Fitting a helical minibinder to Protein S100

The binding site on Protein S100 poses a problem of mixed chemistry. Its helices display aromatic and aliphatic side chains beside charged ones, many of them acidic, so a binder must cover nonpolar surface while accommodating groups that are costly to remove from water. Here a 66-residue minibinder is varied by substitution, and each mutant is made from and compared with the best design so far, the incumbent. All structures are computed, so every effect on binding is a prediction rather than a measurement.

Target sequence: MSSQLQSVMESLIAVFHKYSSKEGDEHKLSNAEMKSLLQNELREFLAVSQDPMFVEKLMNDLDENRDGEVDFKEFVVLVATLTVACNEFFVGKTKR

Starting binder: SSEARELIELVRYYRRRSPRVGERIVEFLRRFGIDSPEEIRRFSRTHPREMRLMIRILEFFARLAQ

A model of the two together, with the target as the first chain:
């Protein structure tokens, strides 16, 4: 029997591997894989963006060590930071 | 650092121009244990990559929320 939180964690892991396993290092997301992940899995979030360069800017910030790839730890940090921002700016306790 | 100054100025700008958005930025920073300009400067020295990420995300959400 799996709790809701465990199911969320398993889904997050599965989403990462869905895109990271396509080519190159199976344990890291290339720029193309990360872009695909964001466009397919966060489409509604990106649709409210007024900055067409947001994904590129984000990728540049994550790829500071310049290997052109994002590992699972970096991906989790990104998701956590986005989640905190969504909670502070858009969840009902801060509706206006 | 330039990142620390950038974040301090971002907070100051929105607190003046759009107080609700400024408050949300301050609350976001509190979730990361950042309550003062001194803590911003410390965070930028110890976690420079995370600081850049936070600034990017805050700029995005602040513009969207105003």
């Amino acid at each position: 029997m799996s709790s809701q939180l465990q199911s969320v964690m398993e889904s997050l892991i599965a989403v990462f591997h869905k895109y990271s396993s396509k080519e190159g290092d199976e344990h890291k997301l290339s720029n193309a894989e990360m872009k695909s992940l964001l466009q397919n899995e966060l489409r509604e979030f990106l649709a409210v963006s007024q900055d067409p360069m947001f994904v590129e800017k984000l990728m540049n910030d994550l790829d500071e060590n310049r290997d052109g790839e994002v590992d699972f730890k970096e991906f989790v940090v990104l998701v956590a930071t986005l989640t905190v921002a969504c909670n502070e700016f858009f969840v009902g306790k801060t509706k206006r | 650092s330039s990142e620390a100054r950038e974040l301090i100025e971002l907070v100051r700008y929105y607190r003046r121009r759009s107080p609700r958005v400024g408050e949300r930025i301050v609350e976001f920073l509190r979730r990361f244990g950042i309550d003062s300009p001194e803590e911003i400067r410390r965070f930028s020295r110890t976690h420079p990559r995370e600081m850049r990420l936070m600034i990017r995300i805050l700029e995005f959400f602040a513009r969207l929320a105003q």

The first mutant is Phe28Tyr/Arg56Asn. Phe28, in binder helix 2, rests on target Thr81, Val84 and Ala85, while Arg56, in helix 4, lies against target Lys57 and forms a salt bridge with Asp61. The predicted interaction loses much of its strength against the starting design. No reliable pose emerges; burial of a hydroxyl and loss of the bridge are both possible causes.

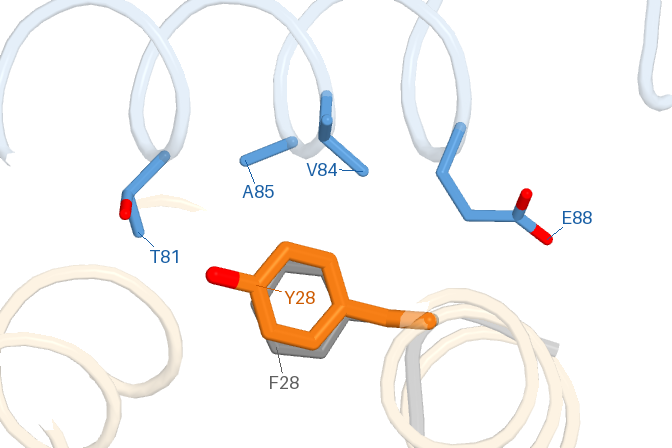
Phe28Tyr near target Thr81, Val84 and Ala85, with the old side chain gray, the new one orange and target residues blue. The close-ups each come from a single predicted structure, whose polar contacts are dashed; only those that persist from model to model count as bonds in the text.

Arg56Asp/Ile57Gln reverses the charge facing target Asp61 and replaces a helix 4 isoleucine touching target Thr81 and Leu82. The computed outcome is strongly negative for binding. The binder cannot be placed with confidence, plausibly because acid now faces acid and an amide meets nonpolar surface.

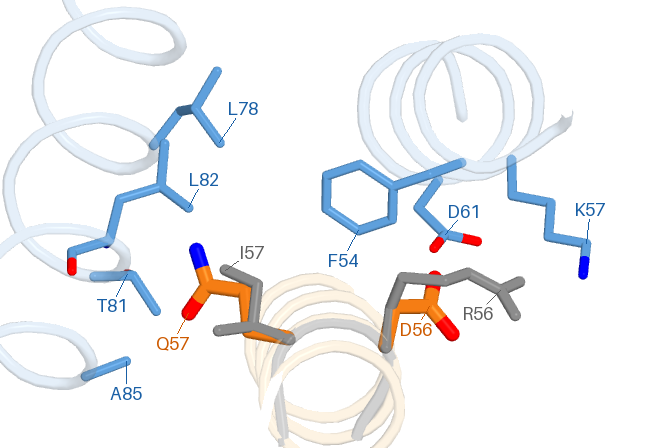
Arg56Asp/Ile57Gln laid onto the earlier design's pose, with target Asp61, Thr81 and Leu82.

Glu27Lys/Arg52Thr removes a helix 2 acid near target Glu88 and a helix 4 arginine paired with target Glu64. Carrying both, the binder is impaired in predicted binding. Its pose is uncertain, but losing the arginine may outweigh any relief from repulsion.

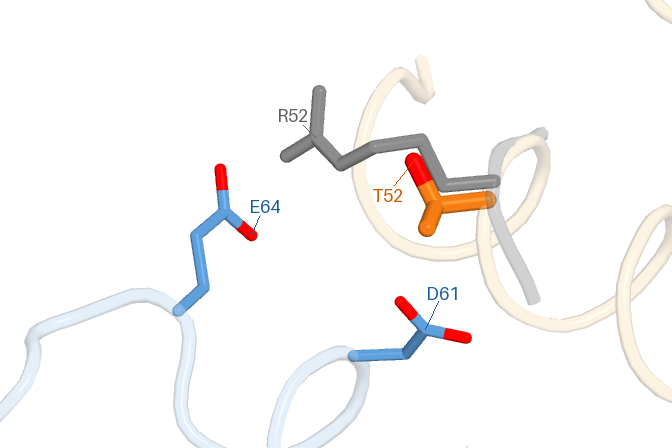
Arg52Thr with target Asp61 and Glu64.

Arg24Lys/Glu27Arg replaces the same acid, together with a helix 2 arginine lying on target Phe89. The pair gives an improved predicted affinity, and this mutant becomes the incumbent. Lys24 keeps the Phe89 contact and hydrogen bonds to that residue's backbone, while Arg27 bridges to target Glu88. Turning repulsion into attraction probably helps, although neither substitution is tested alone.

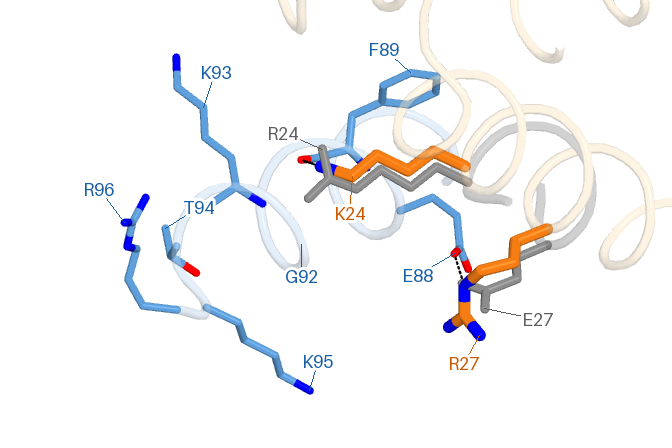
Arg24Lys/Glu27Arg with target Glu88, Phe89 and Gly92 through Arg96.

Arg27Pro/Ala65Gly alters the new partner of target Glu88 and a helix 4 alanine touching target Phe89. Predicted affinity goes down sharply. There is no dependable pose to inspect, but proline and glycine both tend to destabilize helices and may do so here.

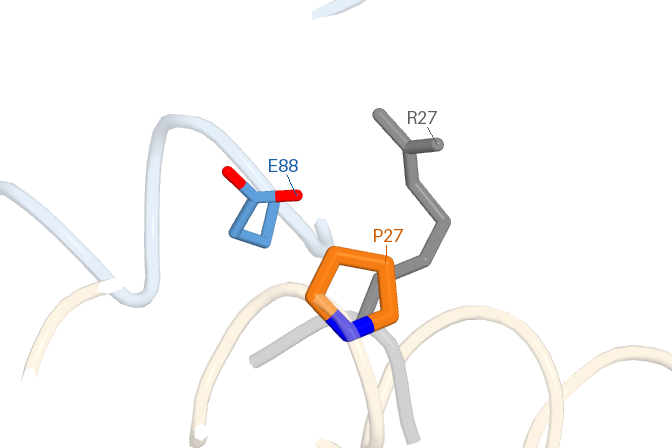
Arg27Pro with target Glu88.

Lys24Tyr/Arg56Pro/Phe60Thr changes the partners of target Phe89 and Asp61, along with a helix 4 ring set against target Phe45, Leu46, Ser49 and Phe54. This mutant is expected to bind far less avidly than the incumbent. Its placement is unresolved; a proline within the helix and the loss of a large ring could each be costly.

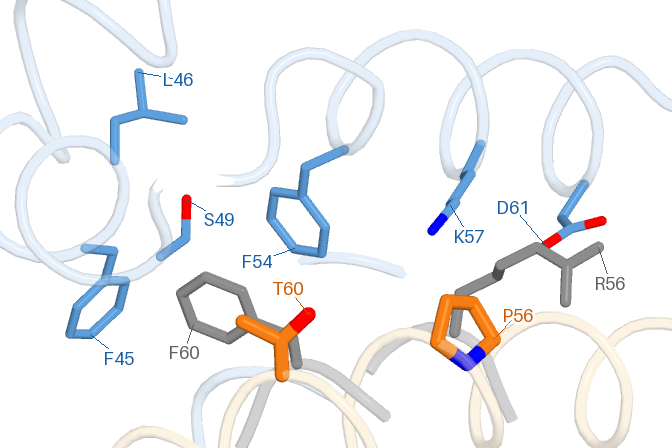
Arg56Pro/Phe60Thr with target Phe45, Phe54, Lys57 and Asp61.

Lys24Leu/Arg52Phe puts hydrophobic residues in place of basic ones that contact target Phe89 and Asp61, respectively. The modelled interaction loses a great deal of strength. No trustworthy pose is available, though removing positive charge beside an acidic surface is a reasonable suspect.

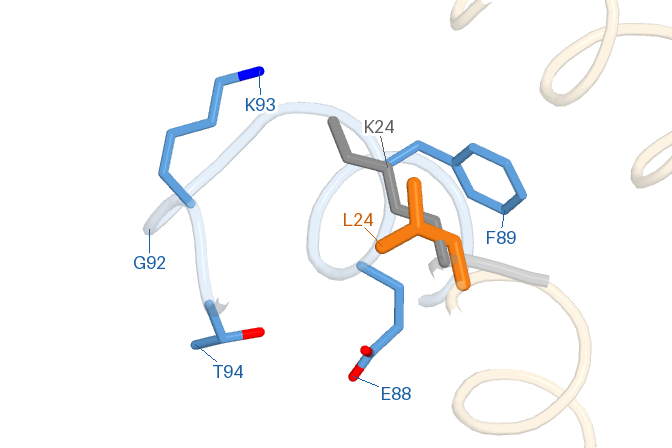
Lys24Leu with target Glu88, Phe89 and Lys93.

Lys24Gln/Arg49Asn/Phe61Val again changes the lysine on target Phe89. In helix 4, Arg49 bridges to target Glu64 and Glu74, and Phe61 sits among target Phe45, Ala85, Cys86, Phe89 and Phe90. The computed outcome is strongly negative. Gln24 preserves the lysine's contacts, but Asn49 forms no salt bridge and Val61 misses target Phe45 and Cys86, which points toward the helix 4 substitutions.

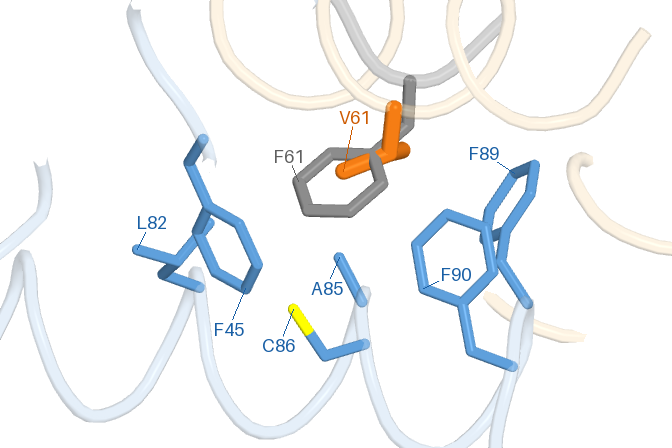
Phe61Val with target Phe45, Cys86, Phe89 and Phe90.

Lys24Arg/Leu53Ala restores arginine beside target Phe89 and shortens a helix 4 leucine contacting target Leu58, Leu62, Val77, Leu78 and Thr81. With these, the binder is impaired in predicted binding. Arg24 hydrogen bonds to the target backbone at Glu88 and Phe89, whereas Ala53 only grazes target Leu58 and Leu62, so lost nonpolar packing is the likelier cause.

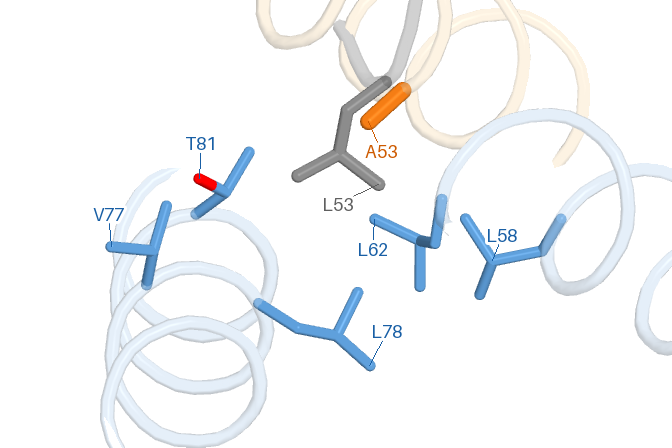
Leu53Ala with target Leu58, Leu62 and Leu78.

Arg31His/Glu50Arg changes a helix 2 arginine that touches target Val84 and bridges to Glu88, plus a helix 4 acid with no lasting target contact. Predicted affinity is improved, and both substitutions are carried forward. His31 retains the packing and hydrogen bonds to target Glu88, while Arg50 reaches target Val77. The added contact and more positive charge may suit this acidic neighbourhood.

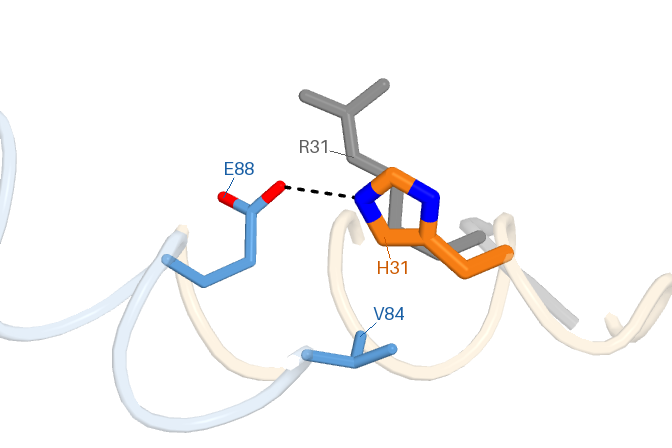
Arg31His with target Val84 and Glu88.

Arg49Asn/Arg56Gly/Phe61Tyr replaces an arginine now bonded to the target backbone at Asn60 and Asp63, the partner of target Asp61, and the ring among the target's phenylalanines. Computed affinity falls steeply. Asn49 touches target Asp61 without those backbone bonds, Gly56 scarcely meets target Phe54, and Tyr61 loses target Phe45. Lost polar interactions, a more flexible helix and a hydroxyl in nonpolar surroundings could all contribute.

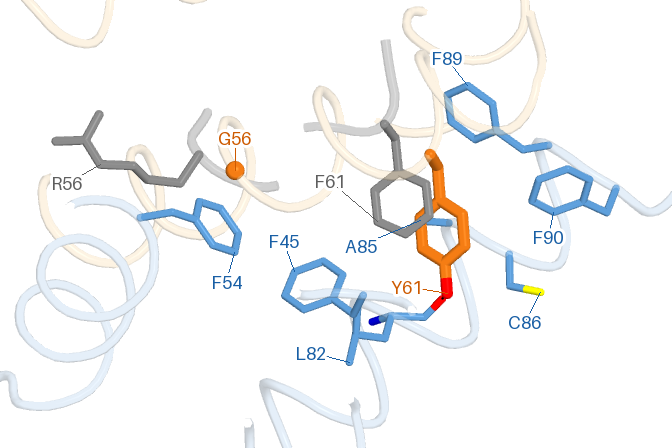
Arg56Gly/Phe61Tyr with target Phe45, Phe54, Phe89 and Phe90.

Pro37Ile/Arg41Glu/Leu64Gln alters two helix 3 residues without persistent target contacts and a helix 4 leucine on target Val48 and Phe90. The mutant is expected to bind about as well as the incumbent, which stays. Gln64 merely brushes target Val48, Ser49 and Gln50, suggesting that the leucine's packing is dispensable.

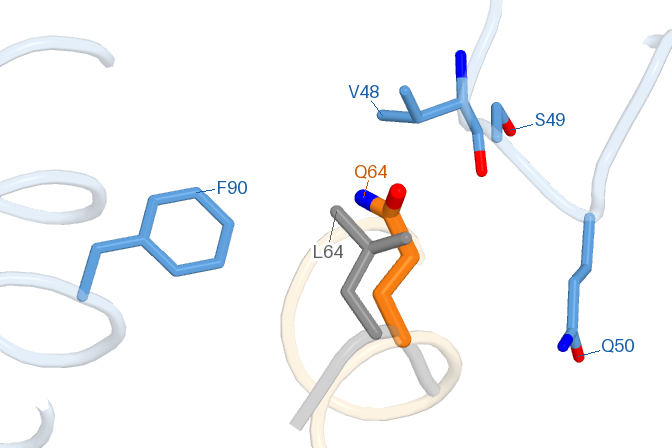
Leu64Gln with target Val48, Ser49, Gln50 and Phe90.

Leu53Val/Ala65Tyr changes the leucine now touching target Leu62 and Leu78 and the alanine on target Phe89. The predicted interaction roughly keeps its strength, and neither substitution is retained. Val53 meets target Leu58, Asp61 and Leu62, and Tyr65 stays on Phe89, so one set of contacts appears to stand in for another.

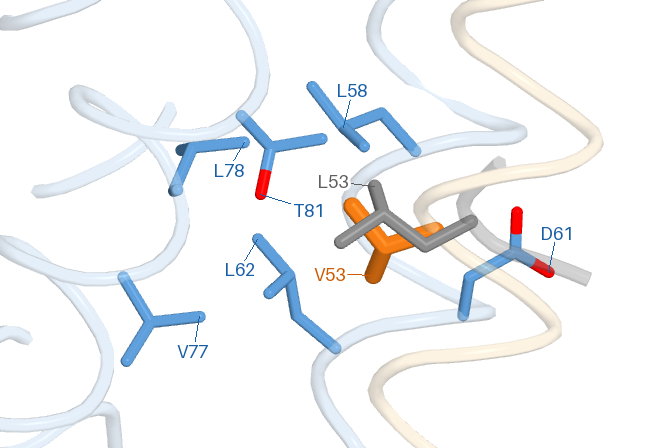
Leu53Val with target Leu58, Asp61, Leu62 and Leu78.

Asp35Ser/Arg56Lys/Leu64Gln changes a loop acid with no stable target contact, the arginine at target Lys57 and Asp61, and the leucine on target Val48 and Phe90. The computed outcome is positive, making this the incumbent. Lys56 keeps the Asp61 bridge and lies against target Phe54, Lys57 and Leu58; Ser35 remains unengaged, and Gln64 hardly reaches target Phe90. Since Leu64Gln also occurs in a neutral mutant, the lysine's broader packing or the removal of an acid more plausibly explains the gain.

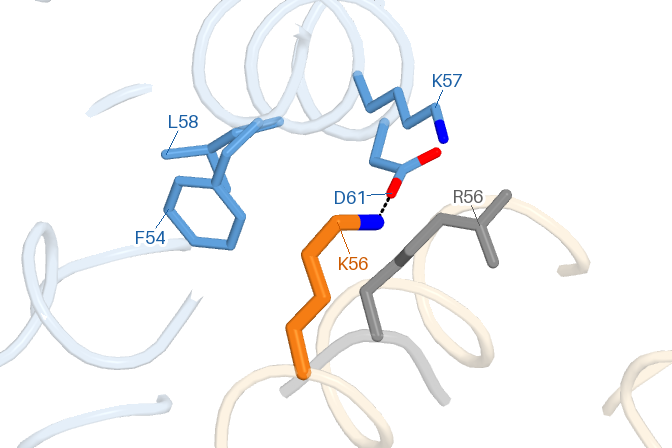
Arg56Lys with target Phe54, Lys57, Leu58 and Asp61.

Lys24Arg/His31Arg returns arginine to the positions hydrogen bonded to target Phe89 and Glu88. The binder is essentially unchanged in predicted binding, and the incumbent stands. Arg24 keeps the backbone bond and Arg31 bridges to target Glu88. This apparent equivalence hints that Glu50Arg drives the earlier gain from Arg31His/Glu50Arg.

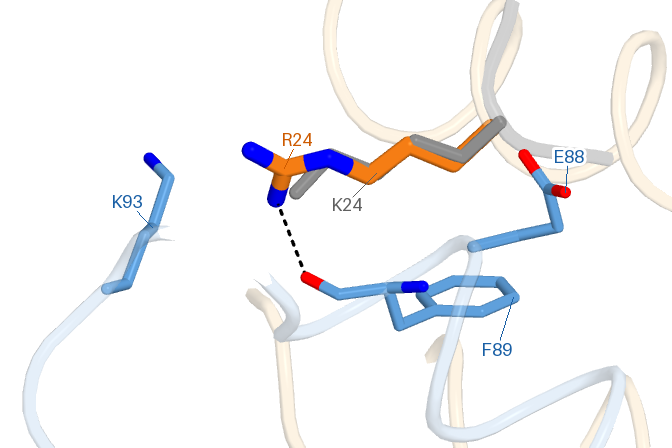
Lys24Arg with target Glu88, Phe89 and Lys93.

Leu53Ile/Gln64Arg replaces the leucine on target Leu62 and Leu78 and the glutamine skimming target Phe90. Together they compromise predicted affinity. Ile53 trades target Leu78 for Asp61, Arg64 settles on Phe90, and binder Arg50 loses a salt bridge it had formed with target Glu64. Valine also gives up Leu78 without evident penalty, so that contact alone does not explain the result.

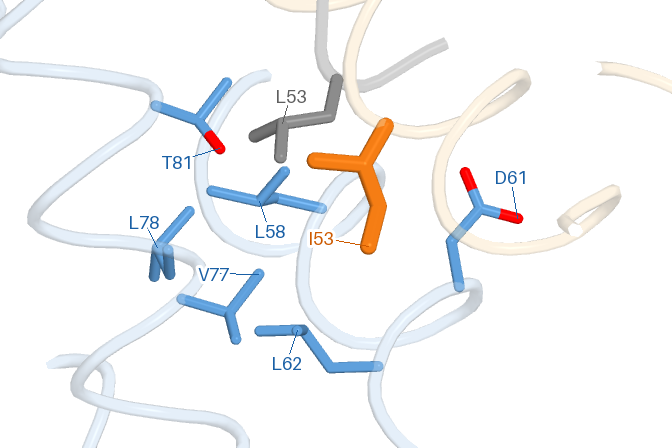
Leu53Ile with target Asp61, Leu62 and Leu78.

Arg52Asn/Ile57Leu changes an arginine now bridged to target Asp61 and the isoleucine against target Phe45, Thr81 and Leu82. Modelled affinity goes down greatly. Asn52 still touches Asp61 but offers no charge, and Leu57 no longer reaches Phe45. Either the missing bridge or the altered branching could be responsible.

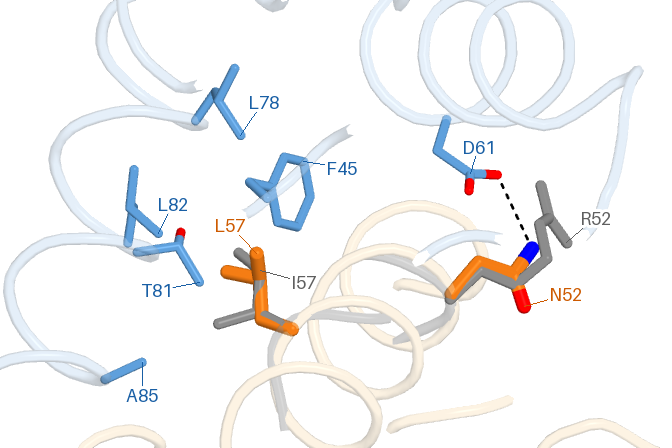
Arg52Asn/Ile57Leu with target Phe45, Asp61, Thr81 and Leu82.

His31Ser/Phe61Leu replaces the histidine on target Val84 and Glu88 and the ring against target Ala85, Cys86, Phe89 and Phe90. The mutant is expected to bind much less avidly. Ser31 loses Glu88 and only skims Val84, while Leu61 gains target Phe45 but gives up Cys86 and Phe90. The smaller side chains probably fill their sites less well.

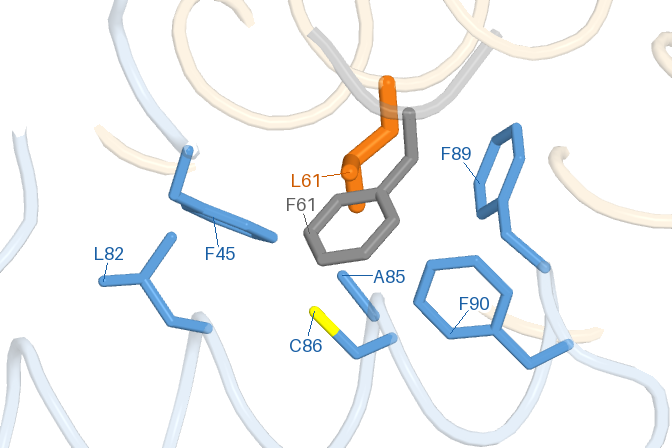
Phe61Leu with target Phe45, Cys86, Phe89 and Phe90.

Phe28Ile/Leu58Val/Phe60Asp changes the ring on target Thr81, Val84 and Ala85, a helix 4 leucine on target Phe89, and the ring now against target Glu44, Phe45 and Val48. The predicted interaction loses much of its strength. Ile28 trades target Thr81 for Glu88 and Phe89, Val58 disengages, and Asp60 touches target Phe54 close to Asp51. Reduced hydrophobic contact and repulsion between acids are likely contributors.

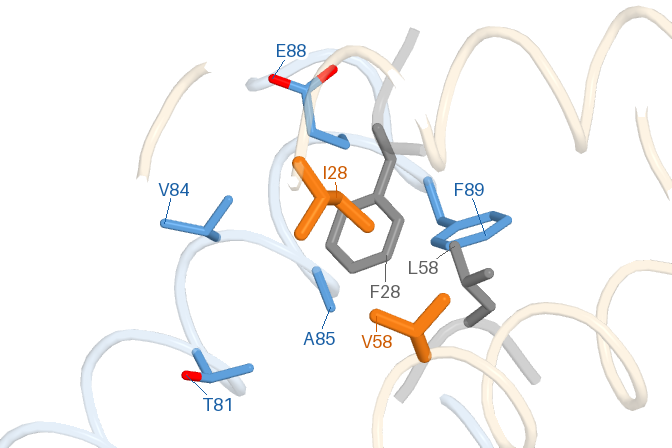
Phe28Ile/Leu58Val with target Thr81, Val84, Ala85 and Phe89.

The best design overall carries Arg24Lys/Glu27Arg/Arg31His/Asp35Ser/Glu50Arg/Arg56Lys/Leu64Gln. It is predicted to bind far better than the starting design, and its interface is modelled with confidence.

Final binder: SSEARELIELVRYYRRRSPRVGEKIVRFLRHFGISSPEEIRRFSRTHPRRMRLMIKILEFFARQAQ

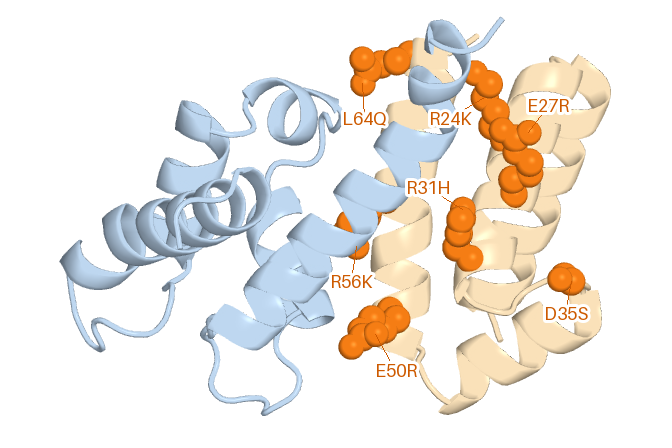
The whole final complex, with the target pale blue, the binder pale orange and side chains that differ from the start as orange spheres.

The predictions favor a hydrophobic core built from binder helices 2 and 4: Phe28 over target Thr81, Val84 and Ala85; Ile57 against target Phe45 and Leu82; Leu58 on target Phe89; Phe60 beside target Phe45 and Val48; and Phe61 among target Cys86, Phe89 and Phe90. Every mutant altering these residues fares much worse, though always with other substitutions present. Binder position 53, facing target Leu62, suits leucine and appears to tolerate valine, whereas position 64 need not be hydrophobic.

Around this core, the predictions favor basic side chains opposite the target's acids: binder Arg27 at Glu88, Arg50 at Glu64, and Arg52 and Lys56 at Asp61. Hydrogen bond donors suit binder positions 24 (lysine or arginine) and 31 (histidine or arginine). The changes to avoid, on these predictions, are shrinking the core rings or making them polar, setting acid against acid, stripping the bordering positive charges, and placing proline or glycine in the binding helices.